Nanobody substitutions against a sigma-70 region 2 protein

The starting design is a nanobody (VHH) modelled against a helical surface of an RNA polymerase sigma-70 region 2 domain-containing protein.

Target sequence: MQPLSQRVIHQKQSADQQAGLSGDELFLIALKTHDPATFKVLYKRYSAALYGNIIRRVRDEEKAKLILEQTFCEAWQSFSQFDQTKFRIFTWINQFALQNIKKSTS

Starting nanobody: EVQLVESGGGVVQPGGSLRLSCAASGFTFDFDTLYWYRQAAGIERELIATITFMGRTRYVDSVKGRFTISRDNSENTMYLQMNSLRAEDTGLYYCARRVGGPTTITYWGQGTLVTVSS

Residues are numbered sequentially along each chain, not by an antibody scheme. The binder's CDR1 loop lies against target P36, F39, K40 and W76 and also reaches Q70 and Q77. CDR2 meets target Y43 and the stretch from E62 to F72, while CDR3 rests at target Q77. All structures and binding effects here are computed predictions, not measurements. Each substitution is made in the binder and judged against the working design, the best one so far.

1. What do D32→G and R97→Y do together? Prediction: Affinity decreases sharply. Binder D32 hydrogen-bonds to target W76 and Q77, while binder R97 only grazes Q77. The variant has no reliable pose. Losing the aspartate's bonds is a plausible cause, but the two substitutions cannot be separated.

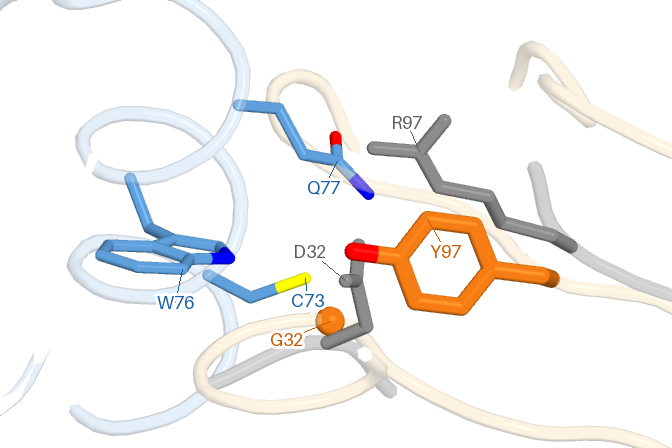
D32→G and R97→Y laid onto the earlier pose, with old side chains gray, new ones orange and target C73, W76 and Q77 blue. Only one of the repeated predictions is pictured each time, with dashes for its possible hydrogen bonds; some don't hold up in repeat predictions, and the text doesn't count them.

2. How does pairing D30→E with F31→W fare? Prediction: Affinity is about the same, and neither is kept. Tryptophan retains the packing against target P36, F39, K40 and W76, adding Y43 and a hydrogen bond to the P36 backbone. Binder E30 mostly loses touch with P36. Extra contacts need not mean a better design.

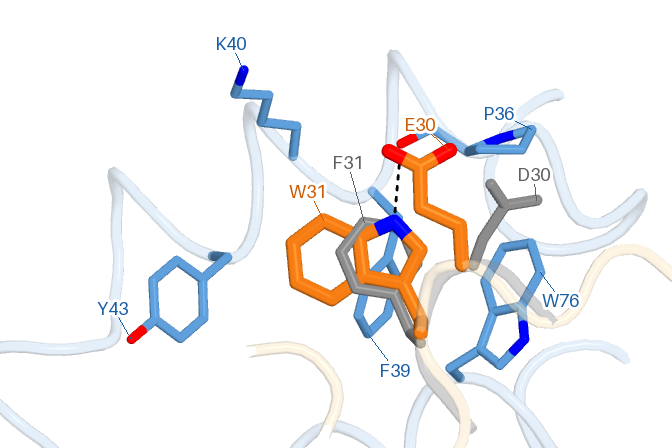
F31→W and D30→E beside target P36, F39, K40, Y43 and W76.

3. What is the effect of R56→K? Prediction: Affinity decreases greatly. Arginine forms salt bridges with target E62 and E69 and lies against K65 and L66. Lysine merely brushes E69, and binder T33 loses its hydrogen bond to target Q70. Positive charge alone seems insufficient without arginine's reach and broad guanidinium group.

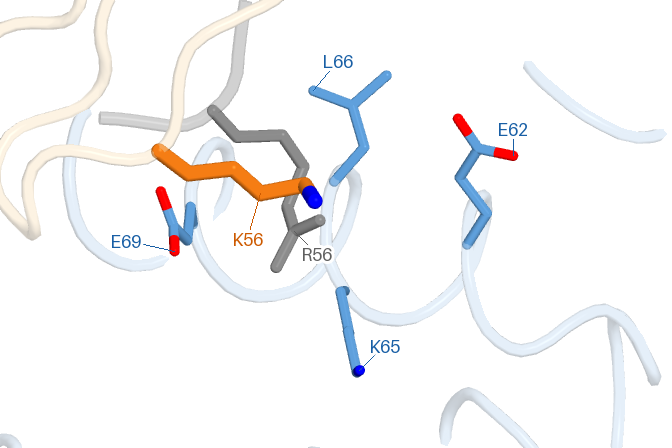
R56→K with target E62, K65, L66 and E69.

4. What follows from P102→Y in CDR3? Prediction: Binding is essentially unchanged, so proline stays. Neither residue holds a steady contact with the target in this comparison, which probably explains the indifference.

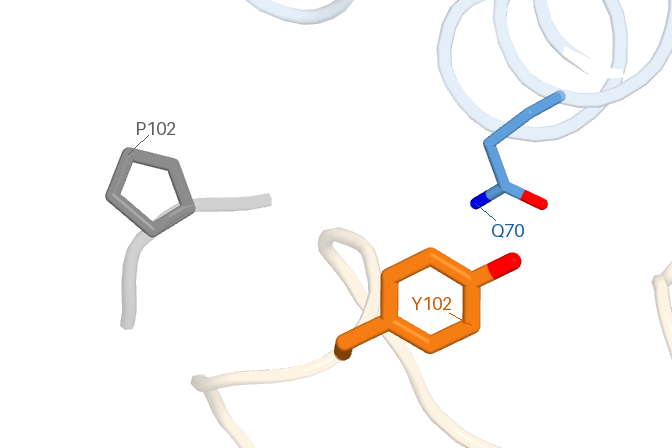
P102→Y near target Q70, with the old binder laid onto the new pose.

5. How does R56→L compare? Prediction: Affinity decreases. Leucine preserves the packing against target K65 and L66 but cannot form salt bridges with E62 and E69. A new backbone hydrogen bond from binder M54 to target E69 apparently falls short of compensating.

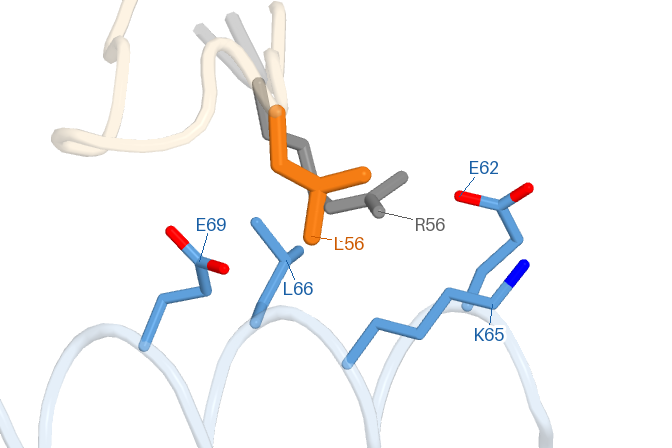
R56→L beside target E62, K65, L66 and E69.

6. What happens with G100→K? Prediction: Affinity increases, and this becomes the working design. Glycine hardly meets target Q77. Lysine lies against target E74 and F96, hydrogen-bonds to Q99 and makes a backbone hydrogen bond with Q77. This wider CDR3 footprint seems to outweigh both the nearby positive charge of target K103 and the loss of binder V99's packing against Q77.

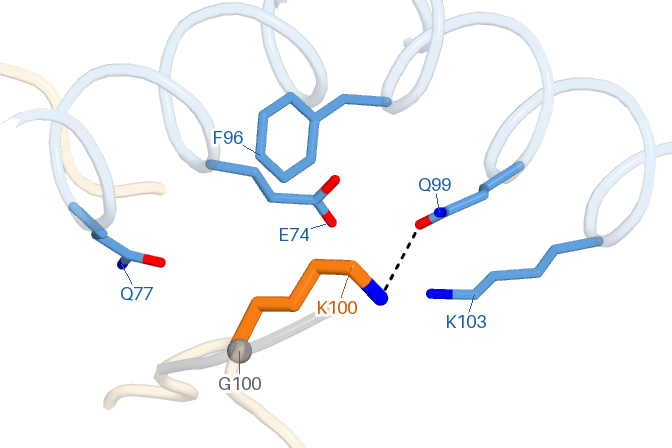
G100→K among target E74, Q77, F96, Q99 and K103.

7. What does R56→N do? Prediction: Affinity decreases steeply. The short, neutral asparagine hydrogen-bonds to target E69 but gives up arginine's salt bridges and packing. The effect appears to spread: although binder V99 regains target Q77, binder T33 loses its bond to Q70, and binder K100 loses its Q77 bond and F96 packing.

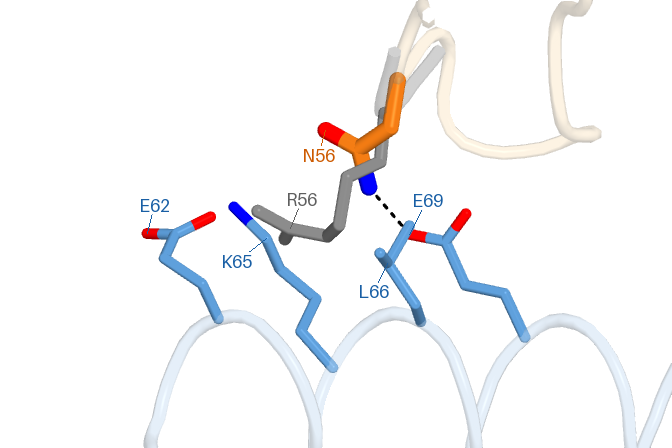
R56→N facing target E62, K65, L66 and E69.

8. How do T52→V and R56→S fare together? Prediction: Affinity decreases greatly. The variant cannot be placed with confidence. Valine lacks the hydroxyl with which binder T52 can bond to target E69, and serine cannot replace arginine's salt bridges. Both changes may weaken the hold on that glutamate, in unknown shares.

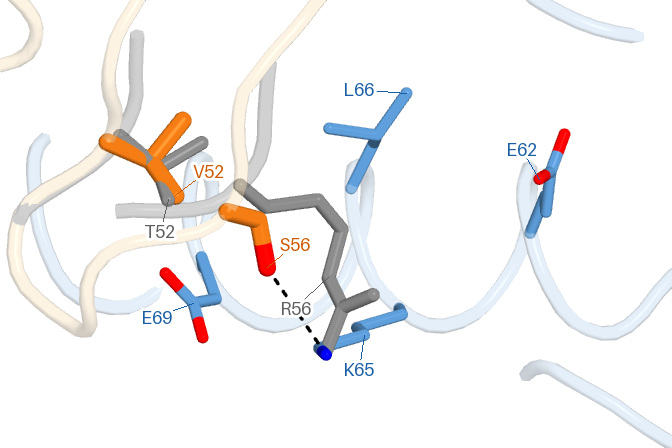
R56→S and T52→V with target E62, K65, L66 and E69.

9. What comes of R56→Y? Prediction: The substitution is expected to diminish binding strongly. Tyrosine only skims target L66, and the salt bridges to E62 and E69 vanish, suggesting that bulk cannot stand in for charge pairing. Elsewhere, binder M54 gains a backbone bond to target E69, while binder K100 gains a salt bridge to target E74 and leaves F96.

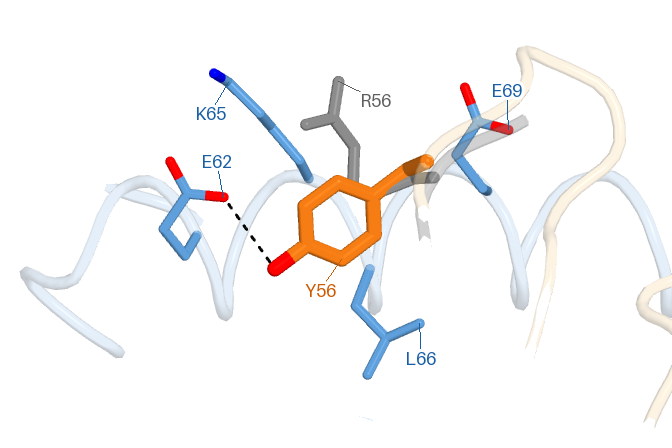
R56→Y near target E62, K65, L66 and E69.

10. How does F31→I affect the design? Prediction: Affinity holds roughly level, and isoleucine is not adopted. It keeps target F39 and W76 but lets go of P36 and K40. Binder T28 picks up P36, binder T33 and Y35 gain contacts with target Q70, and binder F53 loses target F72. These shifts may offset one another, and an aromatic ring at position 31 appears optional.

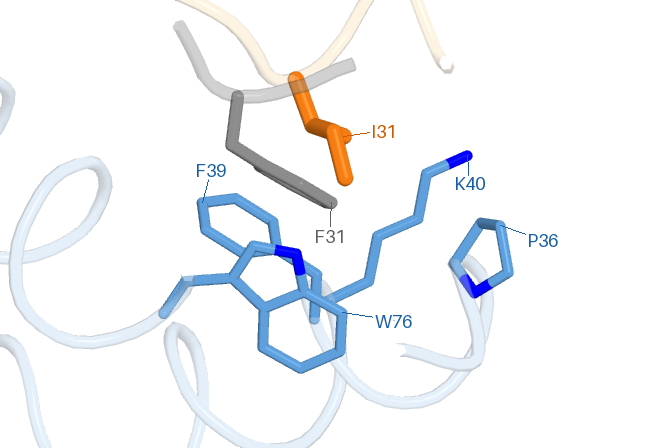
F31→I beside target P36, F39, K40 and W76.

11. What about F31→Y with R58→Q? Prediction: The pair is expected to boost binding, and both enter the working design. Tyrosine hydrogen-bonds to the backbone of target P36 and still rests on P36 and F39, though no longer on K40 or W76. Glutamine touches target L66 as arginine did. Binder Y35 gains a hydrogen bond to target Q70, binder F53 reaches target F39, and binder K100 adds a backbone bond with target S78. Neither substitution is tested alone, so the credit belongs to the pair.

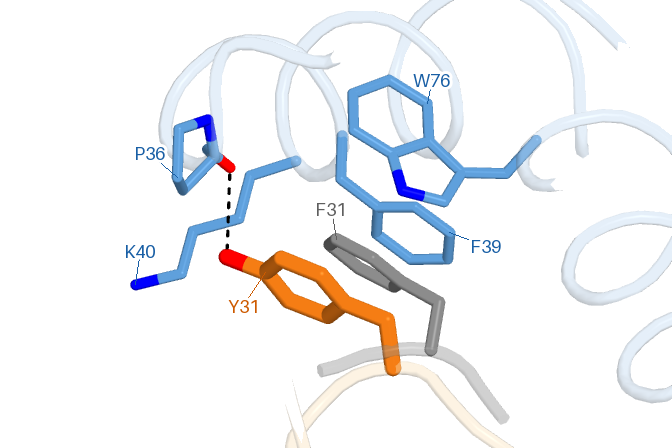
F31→Y with target P36, F39, K40 and W76.

12. What does K100→L change? Prediction: Affinity decreases sharply. Leucine keeps the packing against target E74 and F96 and the backbone bond with Q77, but the bonds to S78 and Q99 disappear, as does binder Y35's bond to target Q70. Lysine's polar tip therefore seems to matter beyond its hydrocarbon stem.

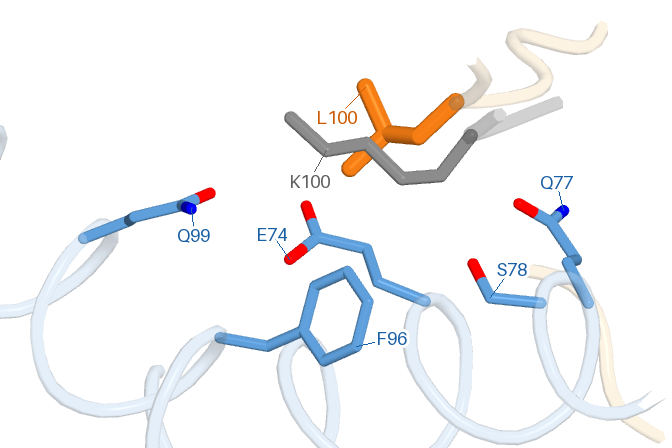
K100→L among target E74, Q77, S78, F96 and Q99.

13. How does R56→L fare in the present working design? Prediction: Affinity decreases, this time by a large margin. Leucine sits against target K65, L66 and E69 without salt bridges, and binder M54 again gains its backbone bond to E69. Binder Y35 also loses its bond to target Q70, a contact absent from the starting design, which may contribute to the larger penalty.

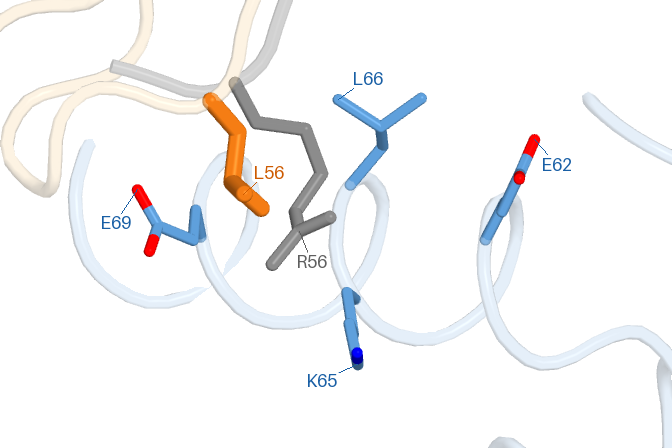
R56→L facing target E62, K65, L66 and E69.

14. What results from Y31→N plus R56→F? Prediction: Affinity decreases greatly. No dependable pose emerges. Phenylalanine cannot pair with the charges of target E62 and E69, and asparagine offers less surface to target P36 and F39. Earlier designs suggest that losing arginine could suffice, though its share is not isolated here.

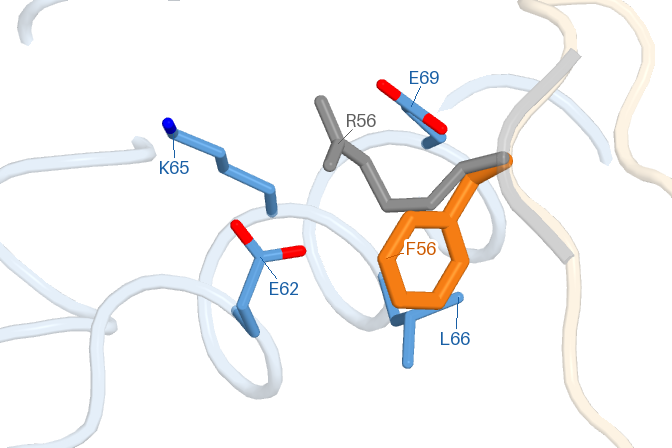
R56→F laid onto the earlier pose, near target E62, K65, L66 and E69.

15. What do T33→L and T52→S do? Prediction: Together they are expected to diminish binding. Serine keeps threonine's hydrogen bond and packing at target E69. Leucine touches target Q70 and C73 but loses the Q70 hydrogen bond. Bonds from binder Y35 to Q70 and binder K100 to target Q99 also go. The contacts point toward position 33, without establishing it as the cause.

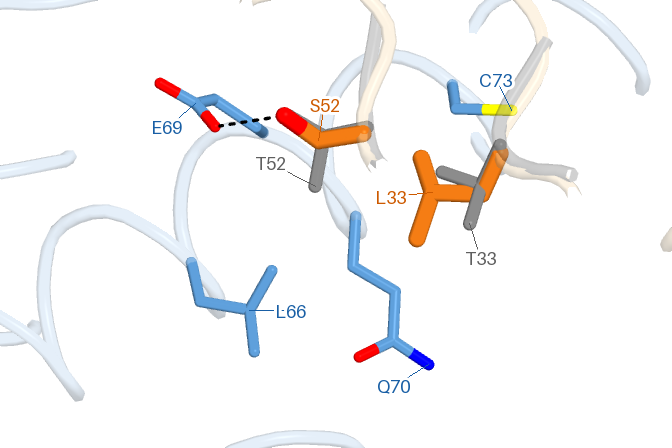
T33→L and T52→S beside target L66, E69, Q70 and C73.

16. How does D32→T compare? Prediction: Affinity decreases steeply. Aspartate hydrogen-bonds to target Q77, whereas threonine only grazes C73 and Q77. Binder K100 also loses its backbone bond with target S78. Polarity alone seems inadequate here, perhaps because the carboxylate is better placed to accept a bond from the glutamine.

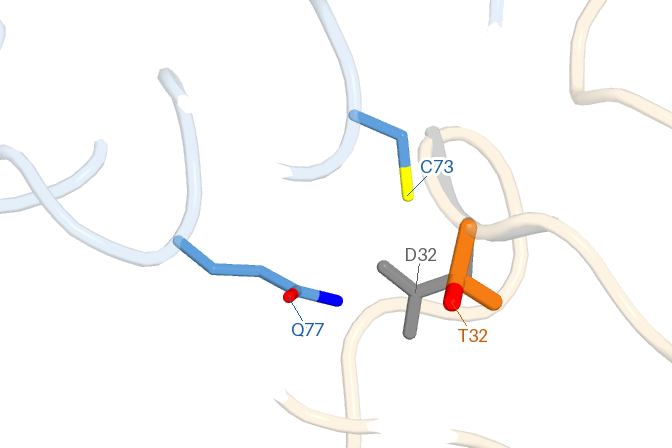
D32→T with target C73 and Q77.

17. What happens when Y35→L accompanies K100→V? Prediction: A large decrease in affinity follows. The variant's placement is too uncertain to read contacts from. Leucine lacks the hydroxyl for bonding to target Q70, and valine lacks lysine's length and amine for target Q99. Either loss, or both, could be responsible.

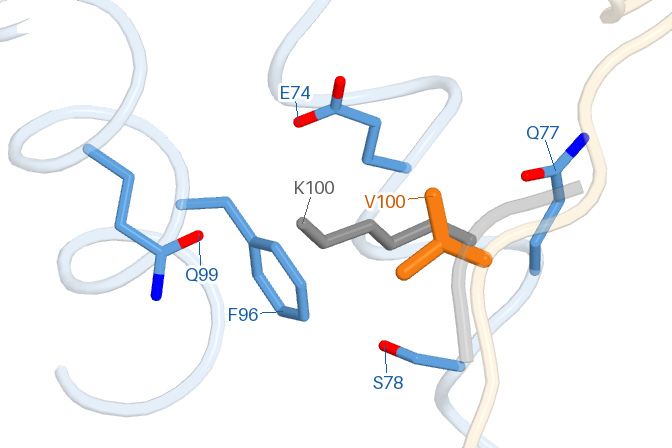
K100→V near target E74, Q77, S78, F96 and Q99.

18. What is the effect of F53→R? Prediction: It is expected to diminish binding greatly. Phenylalanine nestles against target F39, Y43 and E69, while the arginine variant yields no trustworthy pose. A flexible, charged side chain probably suits this partly aromatic patch poorly, despite the neighbouring glutamate.

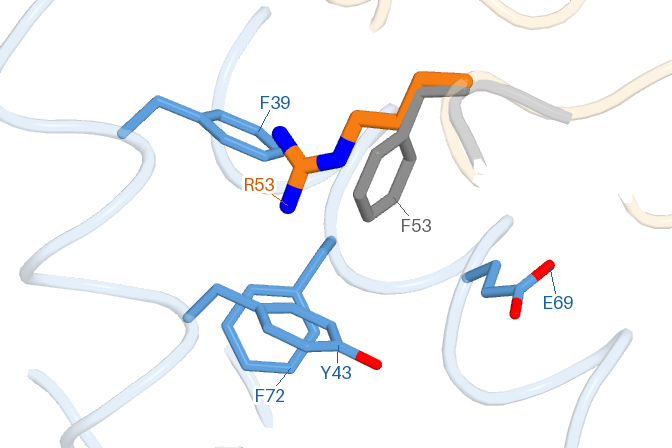
F53→R laid onto the earlier pose, with target F39, Y43, E69 and F72.

The best design overall is design 11, carrying F31→Y, R58→Q and G100→K. Its predicted binding is far better than that of the start, and its interface is modelled with moderate confidence.

Final sequence: EVQLVESGGGVVQPGGSLRLSCAASGFTFDYDTLYWYRQAAGIERELIATITFMGRTQYVDSVKGRFTISRDNSENTMYLQMNSLRAEDTGLYYCARRVKGPTTITYWGQGTLVTVSS

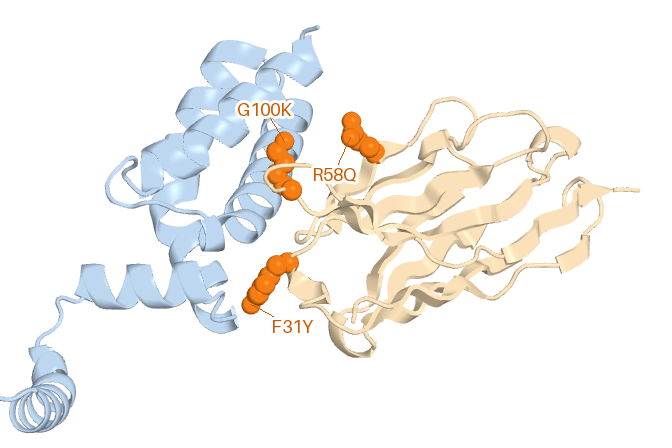
The whole final complex, with the target pale blue, the binder pale orange and side chains that differ from the start as orange spheres.

For this target, the predictions most consistently favor arginine at binder position 56, bridging target E62 and E69. Every design that replaces it fares worse, even with lysine. They also favor phenylalanine at binder 53 against target F39 and Y43, aspartate at binder 32 for target Q77, and lysine at binder 100, which lies along target E74 and F96 and bonds to Q99.

Hydroxyl-bearing binder residues appear useful too, with T33 and Y35 bonding to target Q70 and T52 to target E69, although that evidence comes from paired substitutions. Binder position 31 accepts several bulky hydrophobic or aromatic side chains, with tyrosine alongside Q58 faring best, and position 102 tolerates tyrosine. The predictions argue against removing R56, putting arginine at 53, or trading the hydrogen bonds of D32 and K100 for glancing contact or packing alone.